Side-chain substitutions in a minibinder against a Strongyloidea WD repeat protein

The target is a WD domain, G-beta repeat protein from Strongyloidea, and the sequence used here may represent a single domain of it.

Target sequence: MSQMFSDVFGEVLCAKASPFESSIILVGFSSGCLALYRLGQLNPATVLTPPSSSRKPVSSVEWSPISQSIMYSLHGYSRLLVWDLSMGRTPLAVNDLSQQIPARVVNTCIWLQKSENPSRSGIAYLALGLSSGKVEVHALETARAKKEGNLLSTLKALDE

Starting minibinder, 69 residues: GEREVLYVIYGNRVFRIELEEDDLESISDIEVVEEDDGTVYIKFYNDDDDRFIVVRIEDGDNSYEIEYE

The two are predicted to dock like this:
């Protein structure tokens, strides 16, 4: 199956389906924009435009493994943006990793380390593959990371 | 035991801490609490001990203390 994406945002650099709703695809573009597409639809369900300082190619995107509305995007190999669709189309946070990491971040991997205790939610980890050949592991914590949400209803609410 | 580096991303901040390898294998939840004076507590729940590992970081400080609660 093939999916067409608008070239007005530049080249598609990365794409990942939601682990909660597999018909929803998060796409990162060379322009620095992100878009959410439903499979089979030509037009995006929503477009996310980063702040001007972060309008650099989106080399990686990740969905939170815990919260349906939370996503991460890597811009310019050094800026990690956190998005919460339940809060709107502007980033919840911007992290300039170049202040701590002297190498470019070239790849990412996100996963949930589940707890044996069912009352605990686990820890979401983000592994950063560096141009130096090293891997850094980051624990992820945001105020919204553990909240339940429905991705489809969140996307509908963004349309007014 | 051996200490390993763990980074923690919280909002616009990234913290670098070192935990013992055994602690890293047993933590299963995380909470970050910021105080009004800028002090940050990073709390990890330890499944093995049923208690928290608490990392205390003062505002503007590049060092930290670890306590067990």
């Amino acid at each position: 199956m093939s999916q067409m994406f608008s070239d007005v945002f530049g080249e598609v650099l990365c794409a990942k389906a939601s682990p909660f709703e597999s018909s929803i695809i998060l796409v990162g573009f060379s322009s620095g924009c992100l878009a959410l597409y439903r499979l089979g639809q030509l037009n995006p369900a929503t477009v996310l435009t980063p702040p001007s300082s972060s309008r650099k190619p989106v080399s990686s995107v990740e969905w939170s493994p815990i919260s349906q509305s939370i996503m991460y995007s890597l811009h310019g190999y050094s800026r990690l943006l956190v998005w919460d669709l339940s809060m709107g189309r502007t980033p919840l946070a911007v992290n300039d990793l170049s202040q701590q990491i002297p190498a470019r971040v070239v790849n990412t991997c996100i996963w949930l380390q589940k707890s044996e205790n069912p009352s605990r939610s686990g820890i979401a980890y983000l592994a950063l593959g560096l141009s130096s050949g090293k891997v850094e592991v980051h624990a992820l914590e945001t105020a919204r990371a553990k909240k339940e949400g429905n991705l489809l209803s969140t996307l509908k609410a963004l349309d007014e | 035991g051996e200490r390993e580096v763990l980074y923690v991303i919280y909002g616009n901040r990234v913290f670098r801490i070192e935990l013992e390898e055994d602690d890293l294998e047993s933590i299963s939840d995380i909470e970050v609490v910021e105080e009004d004076d800028g002090t940050v507590y990073i709390k990890f729940y330890n499944d093995d001990d049923d208690r928290f590992i608490v990392v205390r970081i003062e505002d503007g400080d590049n060092s930290y203390e670890i306590e067990y609660e």

The site centres on the target strand running from E136 to L140, with which the binder's first strand pairs through backbone hydrogen bonds. It also takes in the strand carrying A93 to N95 and a polar loop around S115 and R120. All structures and outcomes described here are model predictions, untested by experiment. Each design makes one substitution in the binder and is compared with the parent, the best design up to that point.

The first design, D47->E, lengthens a loop residue that hydrogen-bonds to target S115. Predicted affinity is essentially unchanged. The glutamate keeps that bond, packs against S115 and E116 and bonds to the E116 backbone, but it also lies near the like charge of E116, and binder Y45 loses its bond to target N117. Gains and losses may cancel.

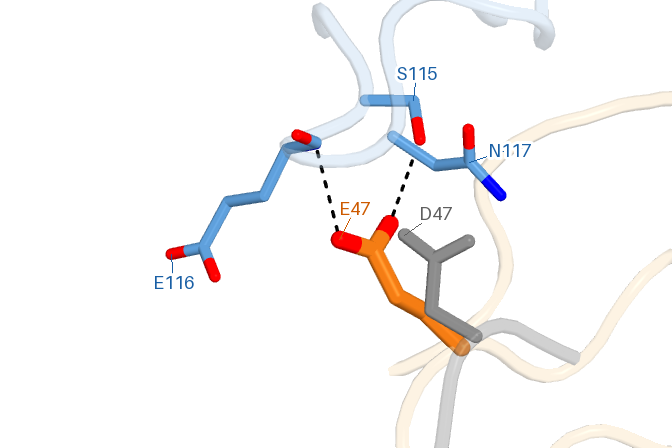
D47->E beside target S115, E116 and N117, with the old side chain in gray, the new one in orange and target residues in blue. In every panel, a dashed line is a polar contact in that particular model; the text counts only contacts that most of the models share.

N12->L replaces a loop asparagine that rests against target A93 and hydrogen-bonds to the backbone of V94. Predicted affinity is far lower. The complex cannot be modelled with confidence, but leucine has no polar side-chain group, so the lost bond is a plausible cause.

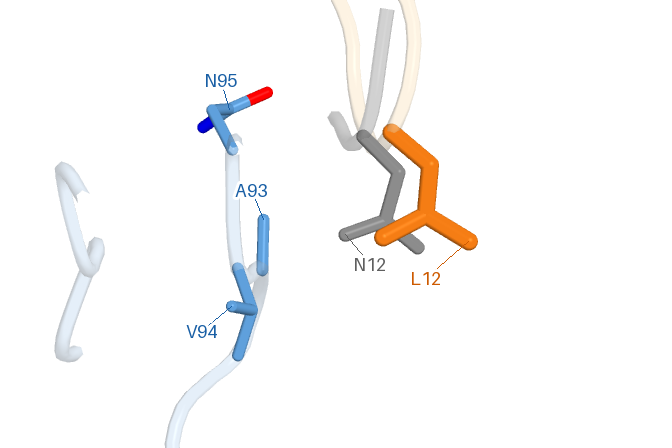
N12->L with target A93, V94 and N95.

In the second strand, R13->I alters a residue whose backbone hydrogen-bonds to target N95. The predicted effect on binding is negligible. Isoleucine only grazes N95, and a few nearby contacts lapse, including binder Y7's backbone pairing with target V137. The arginine side chain appears to contribute little.

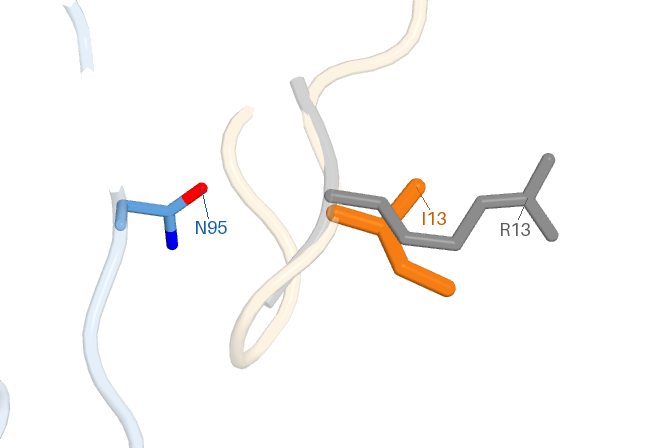
R13->I with target N95.

N12->V puts a smaller, branched residue in place of the asparagine touching target A93 and V94. This is predicted to impair binding severely, and no reliable pose emerges. Since valine and leucine fare alike, the position probably depends on asparagine's hydrogen bonding or its ease in adopting turn conformations.

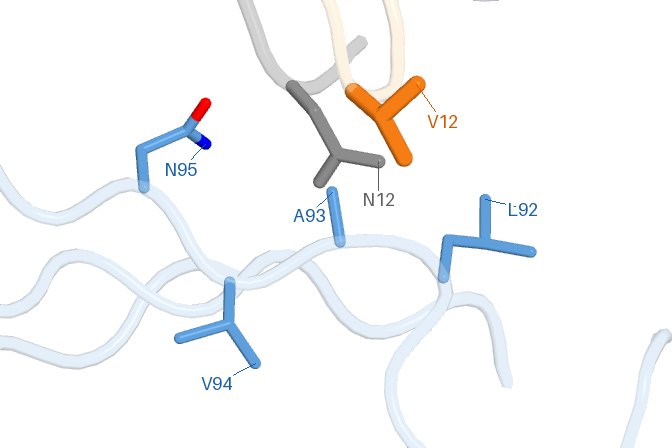
N12->V with target L92, A93, V94 and N95.

D29->W exchanges a third-strand aspartate that forms a salt bridge with target R120 and a hydrogen bond with S121. Predicted affinity falls steeply. The binder's placement becomes uncertain, presumably because a bulky, neutral ring cannot replace the charge pairing.

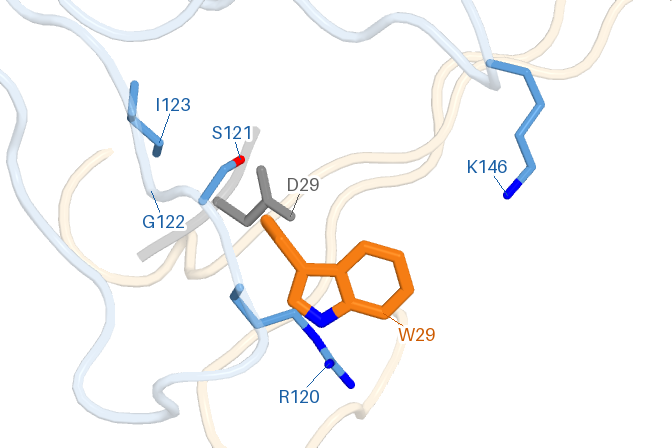
D29->W with target R120, S121, G122 and I123.

F52->Y adds a hydroxyl to a fifth-strand ring lying just within reach of target R120. Predicted affinity stays about level. The tyrosine hydrogen-bonds to R120 while binder Y45 loses its bond to target N117, perhaps an even trade.

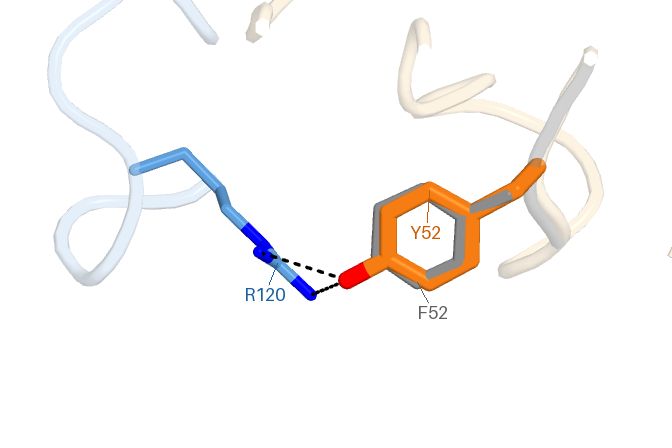
F52->Y with target R120.

L6->D introduces a charge in the first strand, where leucine packs against target Y125, V137 and A139. Binding is predicted to be much weaker, with no dependable model of the complex. A carboxylate would give up favourable hydration on this largely nonpolar patch with little in return.

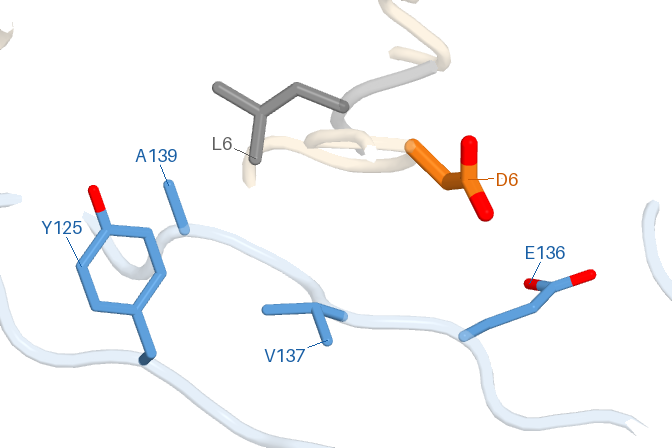
L6->D with target Y125, E136, V137 and A139.

V14->L enlarges a second-strand residue that only brushes target N95, L97, Q100 and H138. Predicted affinity is lower, and the pose is uncertain. Leucine may fit the space poorly, or favour the strand less than a beta-branched residue does.

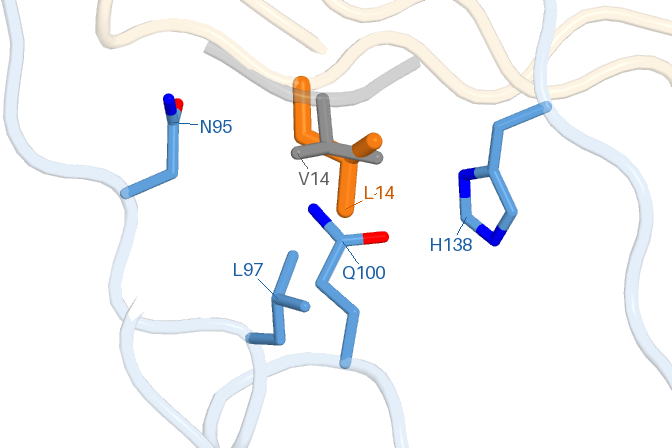
V14->L with target N95, L97, Q100 and H138.

S28->A removes the hydroxyl from a third-strand residue that hydrogen-bonds to target S115, packs against it and pairs with the G122 backbone. The substitution is predicted to improve binding. Alanine gives up the bond to S115 but keeps the rest, and new packing appears elsewhere: binder V14 on target Q100, D47 on S115 and F52 on R120. The smaller side chain may let the surfaces settle closer. This design becomes the parent.

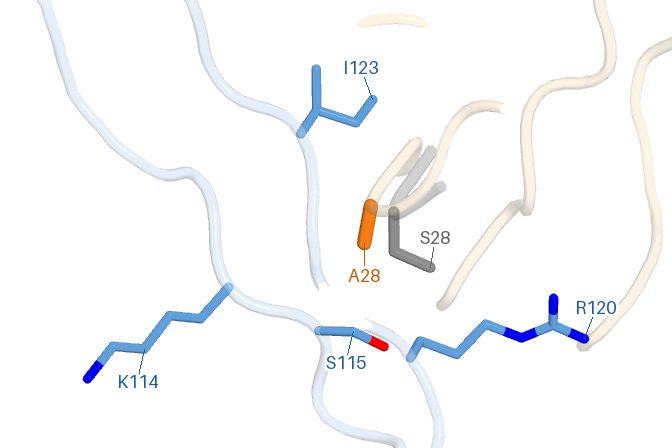
S28->A with target K114, S115, R120 and I123.

V14->I extends a valine that now packs against target Q100. Predicted affinity barely moves. Isoleucine keeps that contact, although binder R13 loses its backbone bond to target N95. Its tolerance, in contrast to leucine's cost in the earlier parent, suggests that beta-branching matters here.

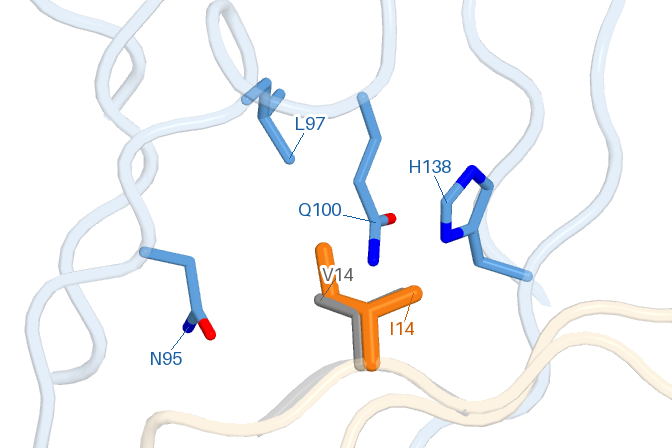
V14->I with target N95, L97, Q100 and H138.

I30->M changes a third-strand residue that, in this parent, packs only against target I123. Predicted affinity is higher. Methionine retains I123 and also reaches A139, L140 and E141, so its long, flexible chain probably fills space that isoleucine leaves open. M30 is carried forward with A28.

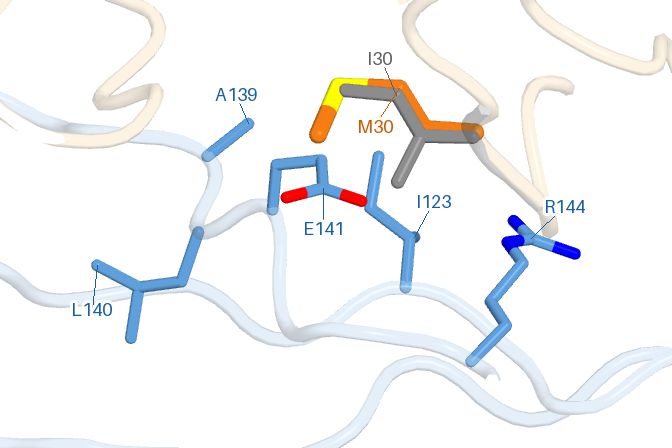
I30->M with target I123, A139, L140 and E141.

Y45->F strips the hydroxyl from a fourth-strand tyrosine lying against target R120. This is predicted to impair binding. The ring stays on R120 and binder D49 gains a salt bridge to it, but binder A28 and D47 stop packing on target S115. A shift against the loop may be responsible, though the contacts do not show why the hydroxyl matters.

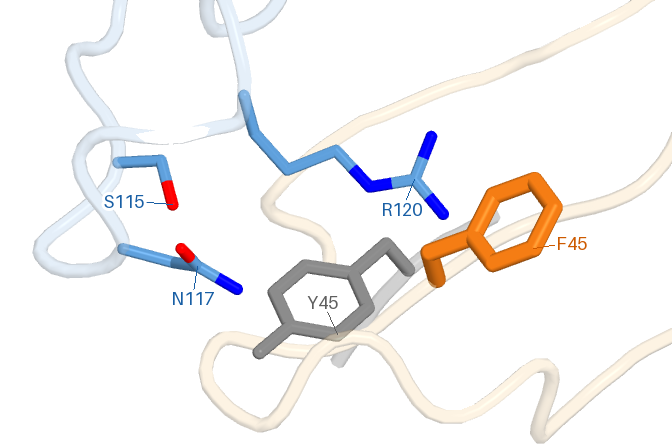
Y45->F with target S115, N117 and R120.

V14->I is next made in the parent carrying M30, where the valine only skims target N95, L97, Q100 and H138. Predicted binding is much the same. Isoleucine packs against N95 and Q100, but binder R13 again loses its backbone bond to N95, which may offset the gain.

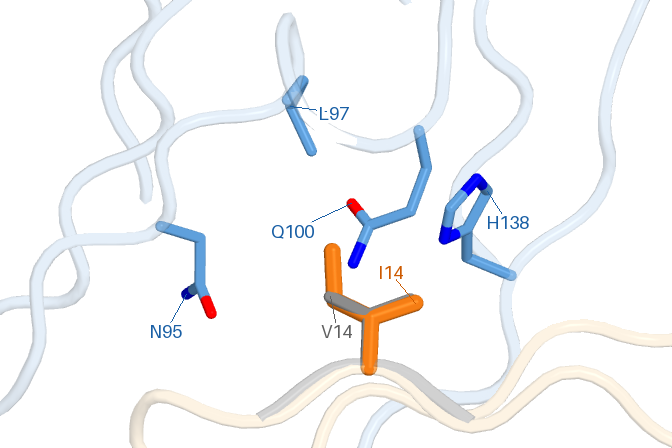
V14->I in the M30 background, with target N95, L97, Q100 and H138.

Y10->L replaces a first-strand ring that packs against target E141. No appreciable change in affinity is predicted. Leucine maintains the contact, so an aromatic ring seems unnecessary. Binder M30 and V32 lose their packing on E141, while binder E31 gains a salt bridge to target R120 and Y45 a hydrogen bond to N117.

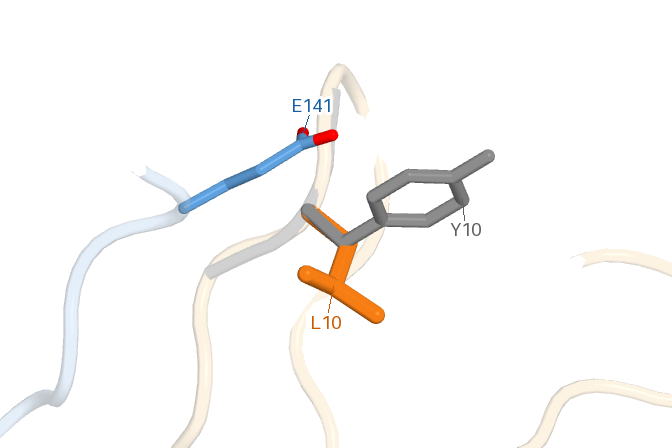
Y10->L with target E141.

L6->Y places an aromatic ring where leucine meets target Y125, V137 and A139. Predicted affinity is far lower. Tyrosine hydrogen-bonds to Y125 and packs on it and A139, but no longer on V137. Binder Y7 loses its backbone pairing with target V137, D29 its salt bridge to R120 and D47 its packing on S115. Together with the aspartate result, this suggests a patch that needs a nonpolar side chain of moderate size.

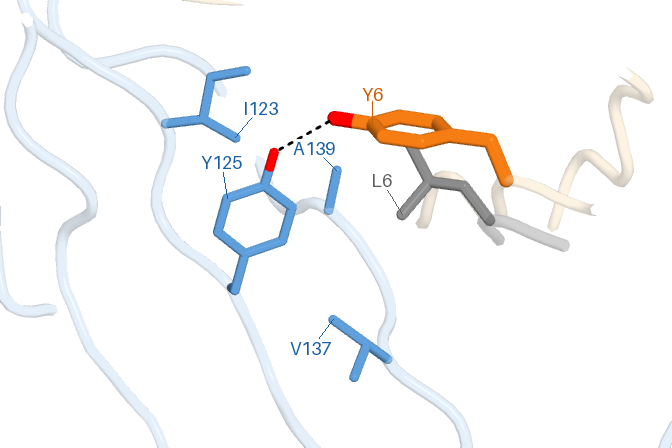
L6->Y with target I123, Y125, V137 and A139.

D29->F substitutes the aspartate that packs against target R120 and pairs with its charge. The model predicts greatly impaired binding and cannot place the binder confidently. As with tryptophan, the lost charge, the added bulk or both could be responsible.

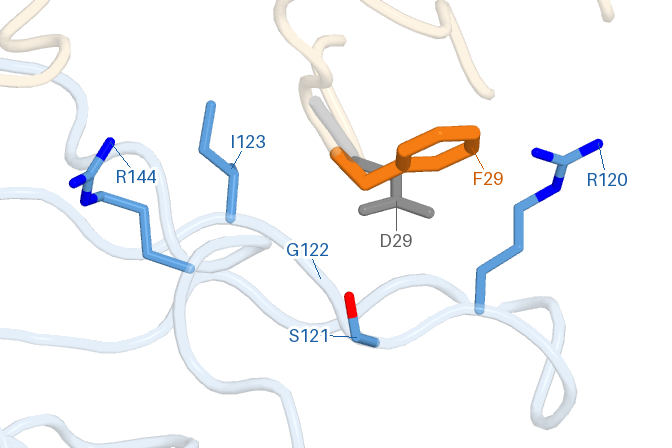
D29->F with target R120, S121, G122 and I123.

I9->L moves the branch point of a first-strand residue that packs against target H138 and L140 and pairs with the backbone of A139 and E141. Predicted affinity is higher. Leucine preserves the pairing and the L140 contact, trading H138 for L80 and N95. Branching farther from the backbone probably lets it reach deeper into this mostly nonpolar region. L9 joins A28 and M30 in the parent.

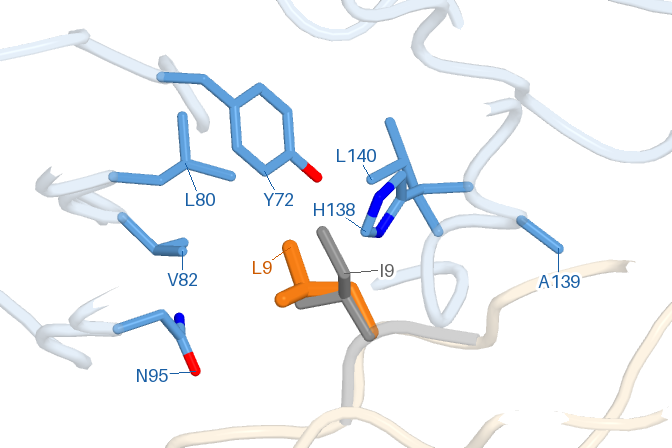
I9->L with target L80, N95, H138, A139 and L140.

Y7->I replaces a first-strand tyrosine that hydrogen-bonds to target E136, lies across E136, V137 and H138, and pairs with the backbone of V137 and A139. A large loss of affinity is predicted. Isoleucine still touches E136 and H138 and pairs with A139, but the E136 bond and all contact with V137 disappear. Binder L9 also leaves target L80, and R13 loses its bond to N95. The ring and its hydroxyl appear to steady the strand pairing.

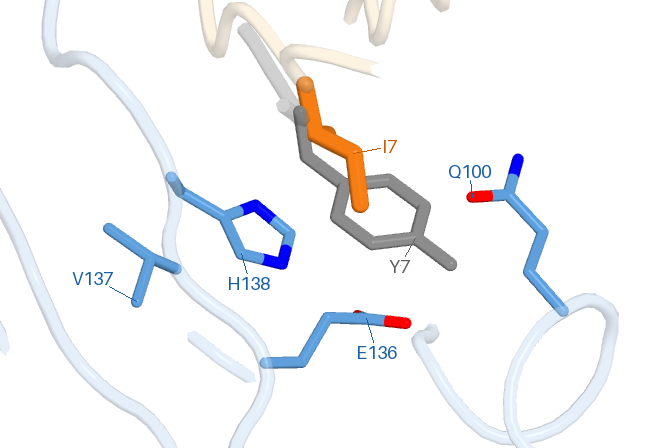
Y7->I with target Q100, E136, V137 and H138.

D47->E is made in the current parent, whose aspartate already packs against target S115 and E116 and hydrogen-bonds to S115 and the E116 backbone. Predicted affinity is comparable. Glutamate keeps both bonds and remains near the like charge of E116, while packing on target I123 passes from binder F44 to I27. The extra length seems to offer nothing, and the parent is retained.

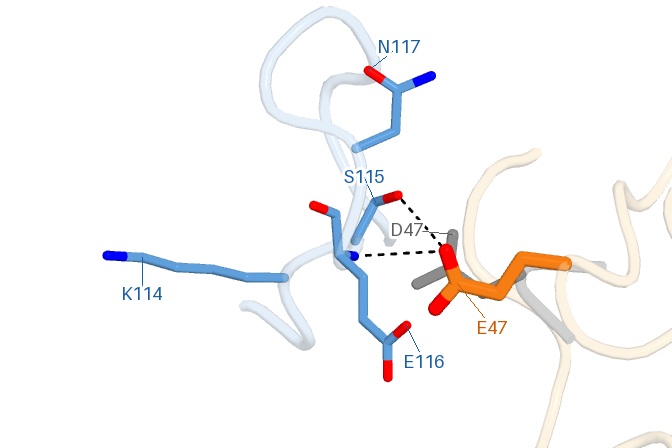
D47->E in the L9 background, with target K114, S115, E116 and N117.

The best design overall is I9->L + S28->A + I30->M. Its predicted affinity is far higher than that of the starting binder, and its interface is modelled with confidence.

Final sequence: GEREVLYVLYGNRVFRIELEEDDLESIADMEVVEEDDGTVYIKFYNDDDDRFIVVRIEDGDNSYEIEYE

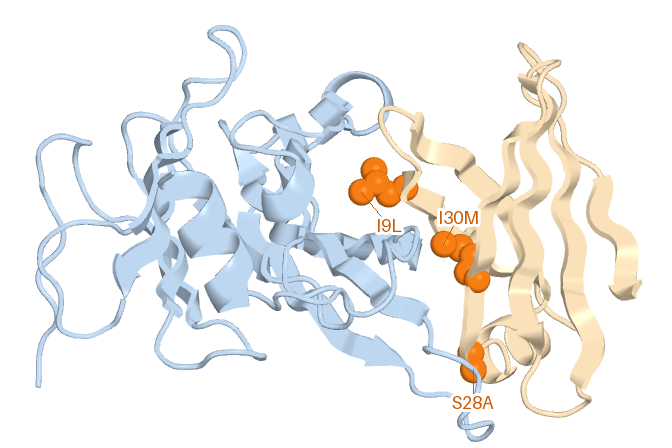
The final complex, with the target in pale blue, the binder in pale orange and the side chains that differ from the start as orange spheres.

For this target, the predictions favour a binder strand paired with the backbone from V137 to E141 and supported by well-fitted side chains. Binder position 6 suits leucine against target Y125, V137 and A139, position 7 tyrosine bonded to E136, and position 9 leucine reaching L80 and L140. From the third strand, methionine at 30 spans target I123 and A139 to E141, while alanine at 28 sits against S115. The favoured polar residues are asparagine at 12 beside the target V94 backbone, aspartate at 29 paired with R120, and tyrosine at 45 against the same arginine.

Binder positions 10, 13, 47 and 52 tolerate the substitutions tried without predicted gain, and position 14 accepts valine or isoleucine. The predictions argue against aspartate or tyrosine at 6, isoleucine at 7, aliphatic residues at 12, leucine at 14, aromatic rings at 29 and phenylalanine at 45. They favour closer nonpolar packing that leaves the strand pairing and the salt bridge to target R120 intact.